Side-chain swaps in a minibinder against a CUE domain-containing protein from Micromonosporaceae

Target sequence: MNRSVTDDAEAESQVPDAEDGALIEILSVLRQHFPEVDDATVVEHVNDIHKRYAAAPVRDFVPLLVEREARATLTRLTGETVPAPDQRAE

Starting minibinder: SLFSRKIKKEVVKIFIRLLKKHMGVKPEKAAEYFKDPGNPAAQQIAQSAVLAVLIKHGMDPFYYMDALMEELRENPEELVAEVIEDLN

Predicted structure:
């Protein structure tokens, strides 16, 4: 990715998009949970899934939807079942 | 049934609100949009409504989301009608 670079005193904003920041956190969590999968493969799956949500009208939950789908894909690839707490609404 | 009627009605209420906000859809049409697999925007809104409720109740989305979506698809018309009546 190319960034605009200027020689004058002008500075670009360094604050990442909240959605992009959430995706970075998701990559960290997935790499910890699936250490047998190389980092590039995890990144590729997350990016591919995220692209499918490009036109989603509600953005607030896109990172969570991406994480959920990525976990399902990585679980199938590794044969690992991701444990979840068994909870019911009371 | 894994989910109380109260939880299912909470999802429908959020779904109706988001459909109106983002797509201009009247509440009376919500069940039709919930069931339409050919409308990706409506399906993504349904997923978002389900996630909002699961998170609120501390329920793991990775475990519960598909089951709650499936239960809502069984007969969304009755739930939508009840929610509309409660809002009026």
């Amino acid at each position: 990715m190319n960034r605009s670079v200027t020689d004058d005193a002008e500075a670009e904003s360094q604050v990442p998009d909240a959605e992009d920041g959430a995706l970075i956190e998701i990559l960290s969590v997935l790499r910890q949970h699936f250490p047998e999968v190389d980092d590039a493969t995890v990144v590729e799956h997350v990016n591919d899934i995220h692209k499918r949500y490009a036109a989603a009208p509600v953005r607030d939950f896109v990172p969570l939807l991406v994480e959920r789908e990525a976990r399902a894909t990585l679980t199938r690839l590794t044969g690992e079942t991701v444990p979840a707490p068994d909870q019911r609404a009371e | 049934s894994l989910f109380s009627r109260k939880i299912k009605k909470e999802v429908v209420k959020i779904f109706i609100r988001l459909l109106k906000k983002h797509m201009g859809v009247k509440p009376e049409k919500a069940a039709e949009y919930f069931k339409d697999p050919g409308n990706p925007a409506a399906q993504q809104i349904a997923q978002s409504a389900v996630l909002a409720v699961l998170i609120k109740h501390g329920m793991d989305p990775f475990y519960y989301m598909d089951a709650l979506m499936e239960e809502l698809r069984e007969n969304p018309e009755e739930l939508v009608a009840e929610v509309i009546e409660d809002l009026n």

The structures and binding effects described here are all model predictions, and experiments might show something different.

Round 1 combined A41S, S48I and M65E. In the starting binder, Ala41 lay against target Pro57, Ser48 against target Val58 and Phe61, and Met65 against target Leu65 and Arg68. Together the swaps made for a far worse predicted binder, and no reliable pose emerged. Isoleucine may have crowded a tight spot, or glutamate may have put charge on a greasy one, but the effects could not be separated.

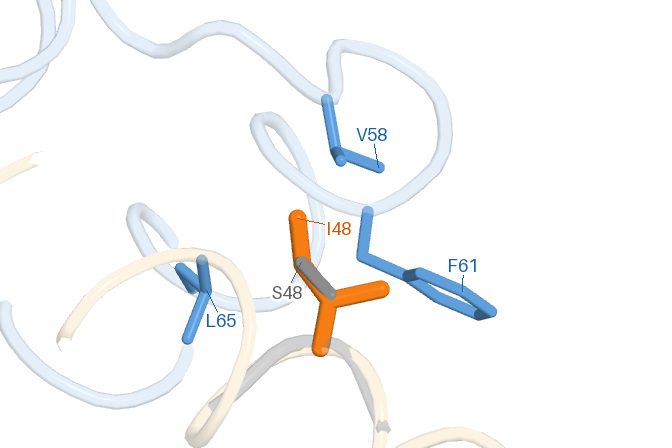
S48I laid onto the earlier pose, with the old side chain gray, the new one orange and target Val58, Phe61 and Leu65 blue. Here and below, any dashes link polar atoms that lie close in one sampled model; only those that persist from model to model count as bonds in the text.

Round 2 paired H22N with F62Y. The binder's His22 touched target Pro57 and Val58, and its Phe62 touched target Glu67, Arg68 and Arg71. This variant was predicted to bind about the same, so the starting design remained the incumbent. Asn22 only grazed its partners, while Tyr62 settled on target Arg71 and Ala72, perhaps an even trade.

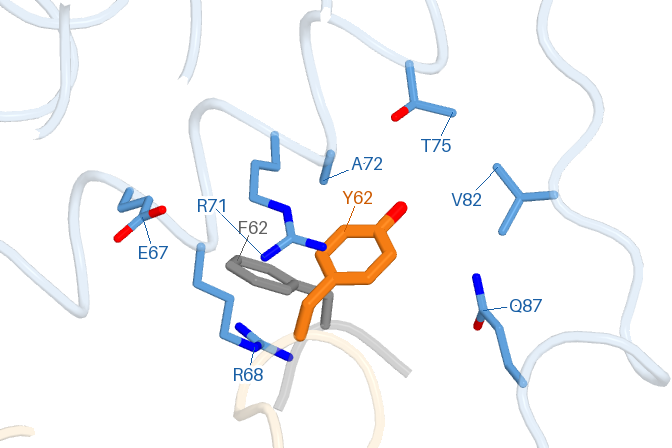
F62Y beside target residues including Glu67, Arg68, Arg71 and Ala72.

Round 3 tried A41R alone, replacing the methyl group that met target Pro57. It seemed to leave predicted affinity about where it was, and was not kept. Arginine still packed on Pro57, suggesting room for a long side chain but little reward for one.

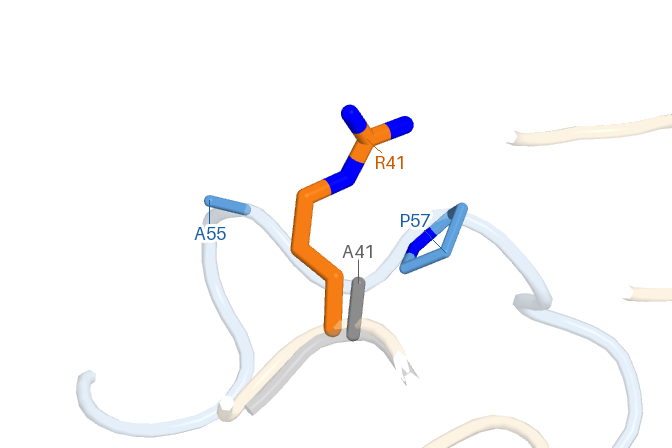
A41R beside target Ala55 and Pro57.

Round 4 brought Q44N and L51A. The binder's Gln44 touched target Tyr53, Ala56 and Val58 and hydrogen-bonded to the Val58 backbone, while its Leu51 met target Phe61, Leu64 and Leu65. The sequence containing both bound more tightly in the model and became the incumbent.

The pose shifted. Asn44 kept the hydrogen bond and packed on target Ala56 and Pro57, while Ala51 touched only Phe61. Binder Pro61 gained contact with target Leu64, as binder Ile55 lost it and His22 lost target Val58. Shorter side chains may have let the binder seat better, though neither swap was tested alone.

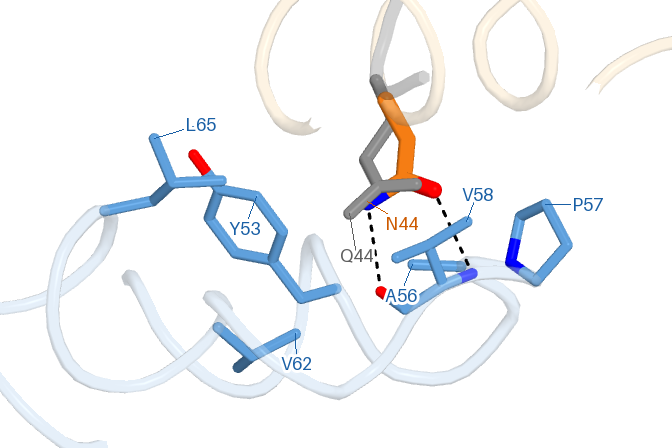
Q44N beside target residues including Tyr53, Ala56, Pro57 and Val58.

Round 5 combined I45T and S48L in the binder's third helix, where Ile45 rested on target Pro57 and Ser48 on target Val58 and Phe61. The pair made for a far worse predicted binder, with no dependable pose. Both variants that enlarged position 48 had lost their pose, hinting at limited space, although the polar threonine could also have contributed.

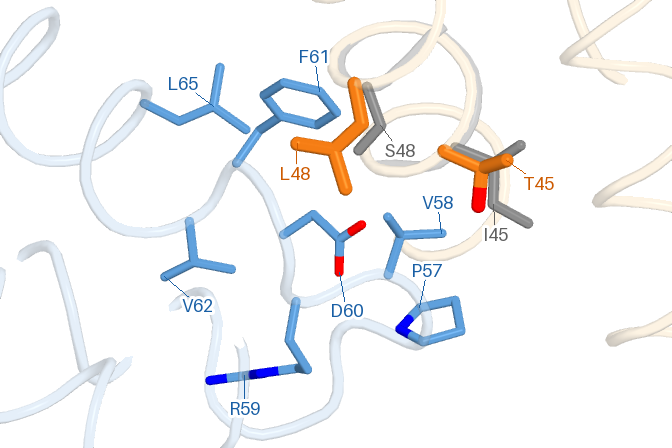
S48L and I45T laid onto the earlier pose, near target Pro57, Val58 and Phe61.

Round 6 introduced I7T, M65F and P76A. Binder Ile7 and Pro76 had no steady target contact, whereas Met65, in the fourth helix, touched target Leu65 and Arg68. This variant was predicted to bind better, and all three swaps entered the incumbent.

Phe65 kept both partners, the pose shifted, and binder Ile55 regained target Leu64. A flat ring plausibly suits leucine and the hydrocarbon stem of arginine. Thr7 and Ala76 made no steady contact but could have acted through the fold, particularly by removing a helical proline, so the credit stayed with the group.

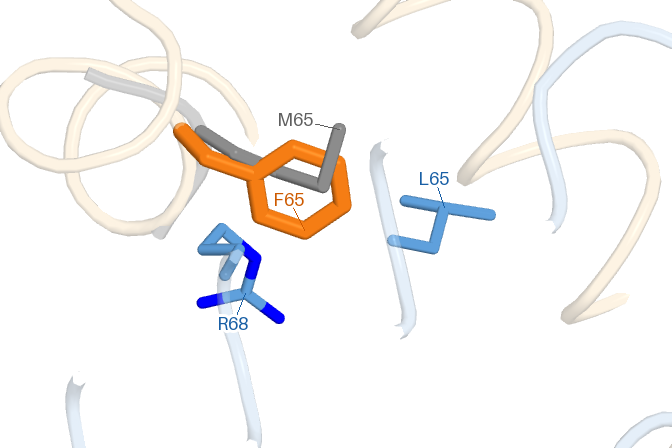
M65F beside target Leu65 and Arg68, with the old binder laid onto the new pose.

Round 7 tested E85A, at a fourth-helix position without steady target contact. It appeared to leave predicted affinity lower, and was dropped. Ala85 made no lasting contact either, so the contacts did not explain the loss.

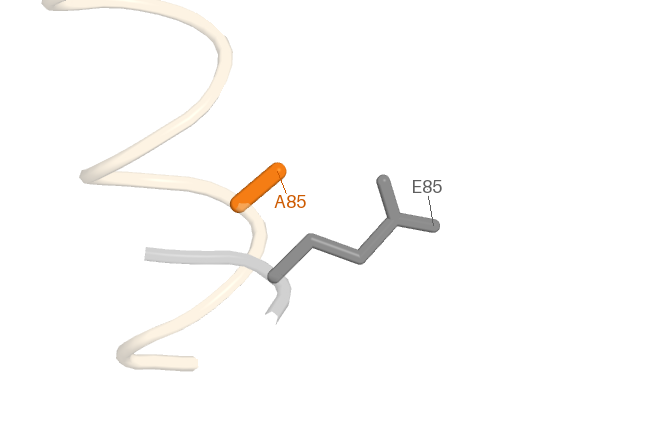
E85A, with no target residue close enough to draw.

Round 8 combined N44E, A51R and Y63W. Binder Asn44 held the backbone hydrogen bond to target Val58, Ala51 touched target Phe61, and Tyr63 lay on target Val82, Pro83 and Pro85. This sequence bound far more loosely in the model, which found no trustworthy pose. Glutamate lacks asparagine's side-chain hydrogen-bond donor, and arginine brought bulk and charge to a hydrophobic patch; either, or the larger tryptophan, might have been responsible.

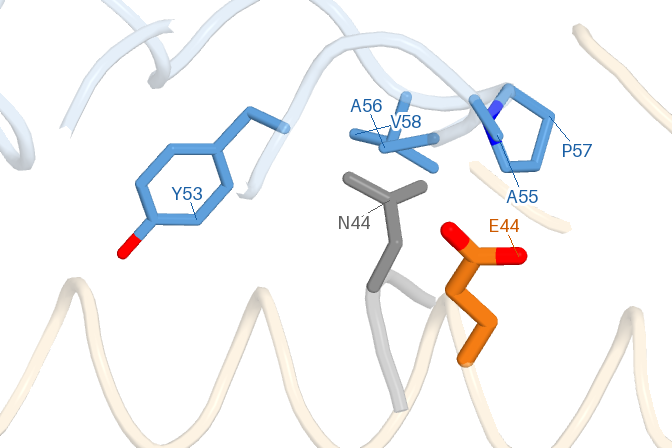
N44E beside target Tyr53, Ala55, Ala56, Pro57 and Val58.

Round 9 brought L18Q, A51V and D66R. Binder Leu18 grazed target Val58, Ala51 met target Phe61, and Asp66 formed a salt bridge with target Arg68. The trio made for a far worse predicted binder. Gln18 still grazed Val58 and Val51 added target Leu64 and Leu65, but Arg66 had no steady contact. Replacing a salt bridge with like charges was a likely cost, and the extra packing did not rescue the variant.

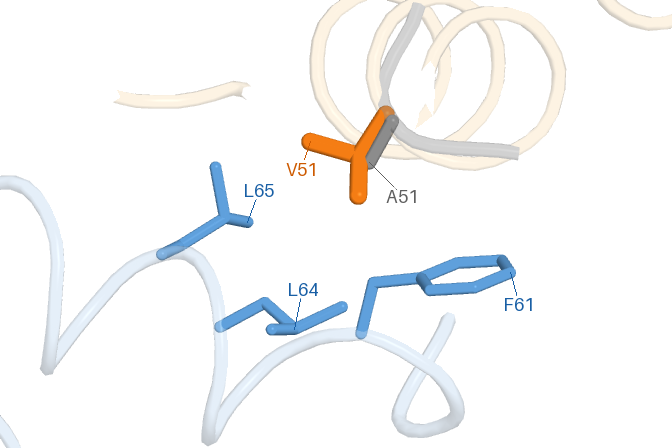
A51V beside target Phe61, Leu64 and Leu65.

Round 10 tried K35L in the binder's second helix, where lysine had no steady target contact. The variant was predicted to bind about the same, and the incumbent stayed. Leucine also lacked a partner, so its hydrophobicity presumably had nothing to act on.

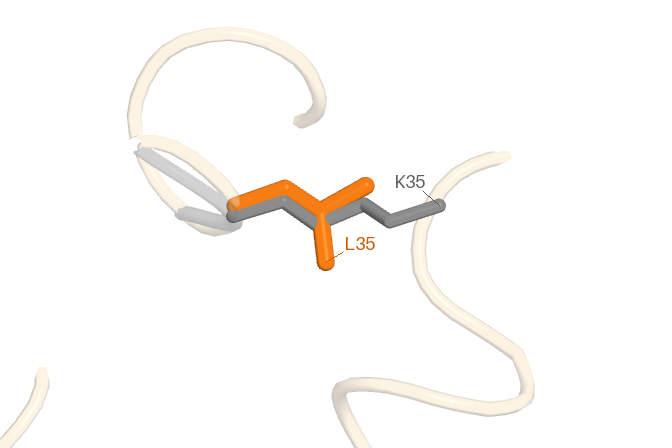
K35L, with the old binder laid onto the new pose and no target residue close enough to draw.

Round 11 paired F62Y with D66E. Binder Phe62 now rested on target Arg71, Ala72 and Val82, and Asp66 paired with target Arg68. The swaps seemed to leave predicted affinity lower. Yet Tyr62 kept those partners and added Arg68, and Glu66 preserved the salt bridge. The contacts offered no clear explanation, though the longer acid or added hydroxyl may have fitted less comfortably.

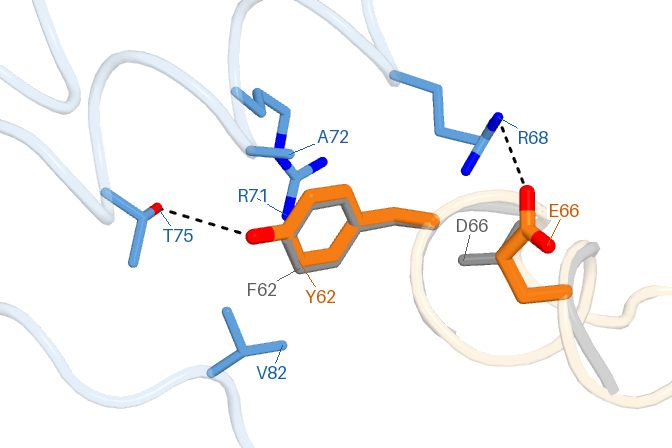
F62Y and D66E beside target Arg68, Arg71, Ala72, Thr75 and Val82.

Round 12 revisited H22N and F62Y on the current incumbent, whose His22 touched target Pro57 and Val58 and whose Phe62 touched target Arg71, Ala72 and Val82. This sequence bound more loosely in the model. Asn22 again made only glancing contact, while Tyr62 exchanged Val82 for Arg68 and hydrogen-bonded to target Thr75. The same pair had been neutral in round 2, so its effect apparently depended on the surrounding sequence and pose.

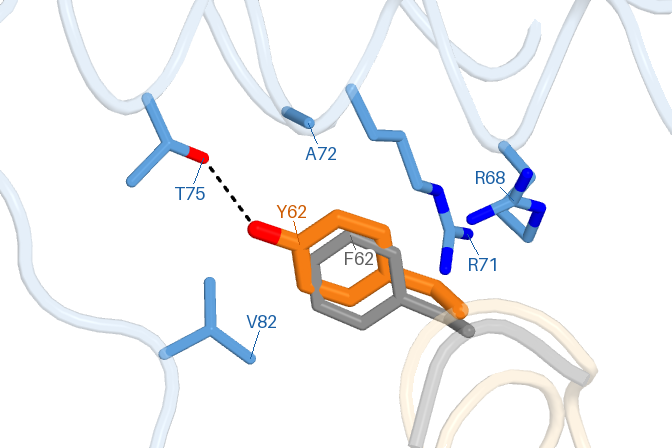
F62Y beside target Arg68, Arg71, Ala72, Thr75 and Val82.

Round 13 combined A41F, F65W and D66N. Binder Ala41 touched target Pro57, Phe65 touched target Leu65 and Arg68, and Asp66 bridged to Arg68. These made for a far worse predicted binder. Phe41 added target Ala55 and Trp65 kept both partners, but neutral Asn66 only brushed Arg68. The lost charge pair and the larger ring at 65 were both plausible causes.

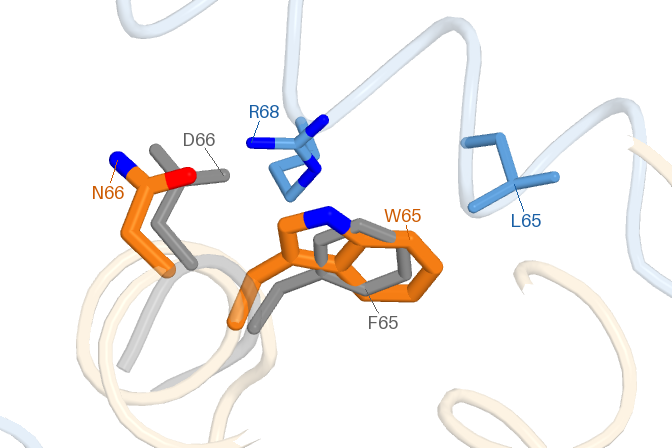
F65W and D66N beside target Leu65 and Arg68, with the old binder laid onto the new pose.

Round 14 isolated F65W, replacing the ring that met target Leu65 and Arg68. This variant was predicted to bind far worse. Tryptophan kept only Arg68 here. Since round 13 fared badly with both contacts intact, an awkward fit of the bulkier ring seemed a better explanation than the lost contact alone.

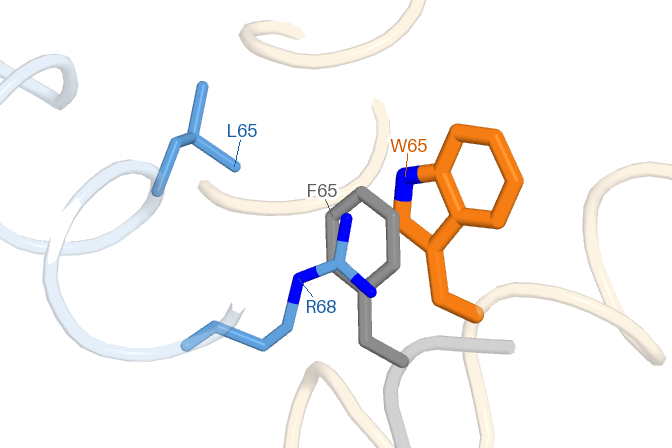
F65W beside target Leu65 and Arg68.

Round 15 put F65L at the same site against target Leu65 and Arg68. It appeared to leave predicted affinity lower. The pose shifted and leucine touched only Arg68, probably lacking the reach to span both partners. Hydrophobicity alone did not seem sufficient.

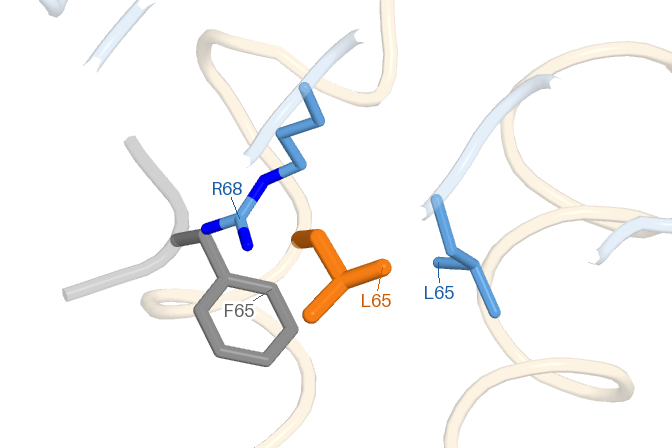
F65L beside target Leu65 and Arg68.

Round 16 tested L18A in the binder's first helix, where leucine just brushed target Val58. The sequence containing it bound more loosely in the model. Alanine had no steady target contact. That light touch may have mattered, or leucine may have supported the binder's own core.

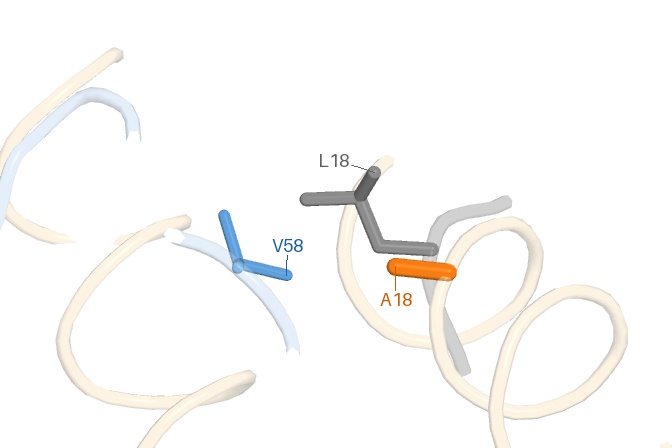
L18A beside target Val58.

Round 17 combined L2N, Q47Y and F65V. Binder Leu2, in a loop, grazed target Ala89; Gln47 packed on target Leu65; and Phe65 met Leu65 and Arg68. The set made for a far worse predicted binder, without a credible pose. Short, branched valine probably could not replace the ring, consistent with round 15, though the other swaps may have contributed.

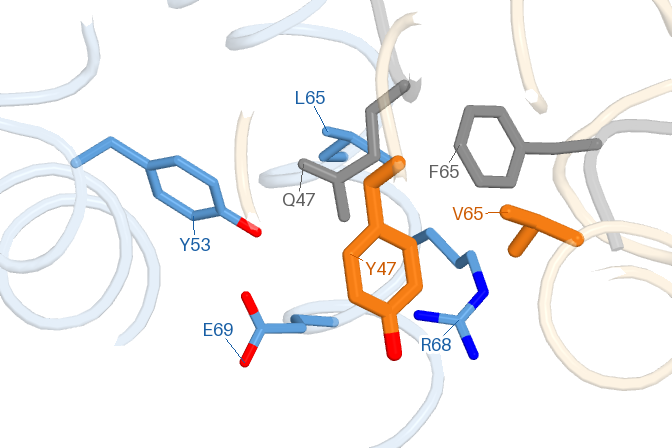
Q47Y and F65V beside target Tyr53, Leu65, Arg68 and Glu69.

Round 18 tried I55K in the binder's third helix, where isoleucine packed on target Phe61 and Leu64. The variant was predicted to bind better and became the incumbent. Lysine only skimmed those residues, so its own contacts did not explain the gain. A flexible side chain turning toward water may have let its neighbors settle: in this design, binder Ala51 also reached target Leu64, Asp60 formed a salt bridge with target Arg71, and Tyr63 and Tyr64 hydrogen-bonded to the target's Ala84 backbone and Asp86, respectively.

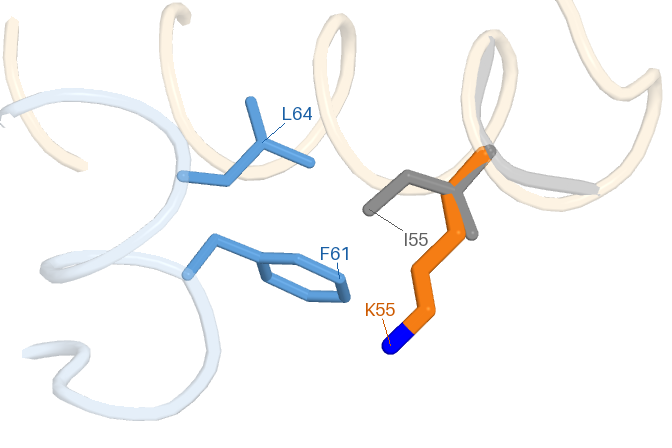
I55K beside target Phe61 and Leu64, with the old binder laid onto the new pose.

That design was the best overall, carrying I7T, Q44N, L51A, I55K, M65F and P76A. It was predicted to bind far better than the start, with a confidently modelled interface.

Final minibinder: SLFSRKTKKEVVKIFIRLLKKHMGVKPEKAAEYFKDPGNPAAQNIAQSAVAAVLKKHGMDPFYYFDALMEELRENAEELVAEVIEDLN

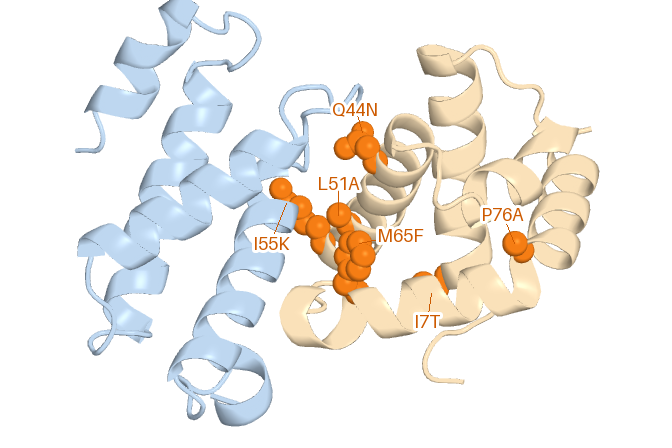
The final complex, with the target pale blue, the binder pale orange and side chains that differ from the start as orange spheres.

Against the target's Ala56, Pro57, Val58 and Phe61 loop, the predictions favor a compact binder face: Asn44 for the backbone hydrogen bond, small residues at 48, 51 and 52, and packing from His22 and Ile45, with Leu18 retained nearby. Position 41 tolerated a long side chain without gain, and lysine was preferred to isoleucine at 55.

Along the target helix bearing Leu64, Leu65, Arg68 and Arg71, they favor binder Phe65, packing from Gln47, Pro61 and Phe62, and aspartates at 60 and 66 opposite the arginines, while Tyr63 and Tyr64 supply hydrogen bonds farther along the target. They argue most directly against tryptophan or leucine at 65 and alanine at 18 or 85. From combined swaps only, they also caution against bulk at 48 or 51 and against losing the negative charge at 66.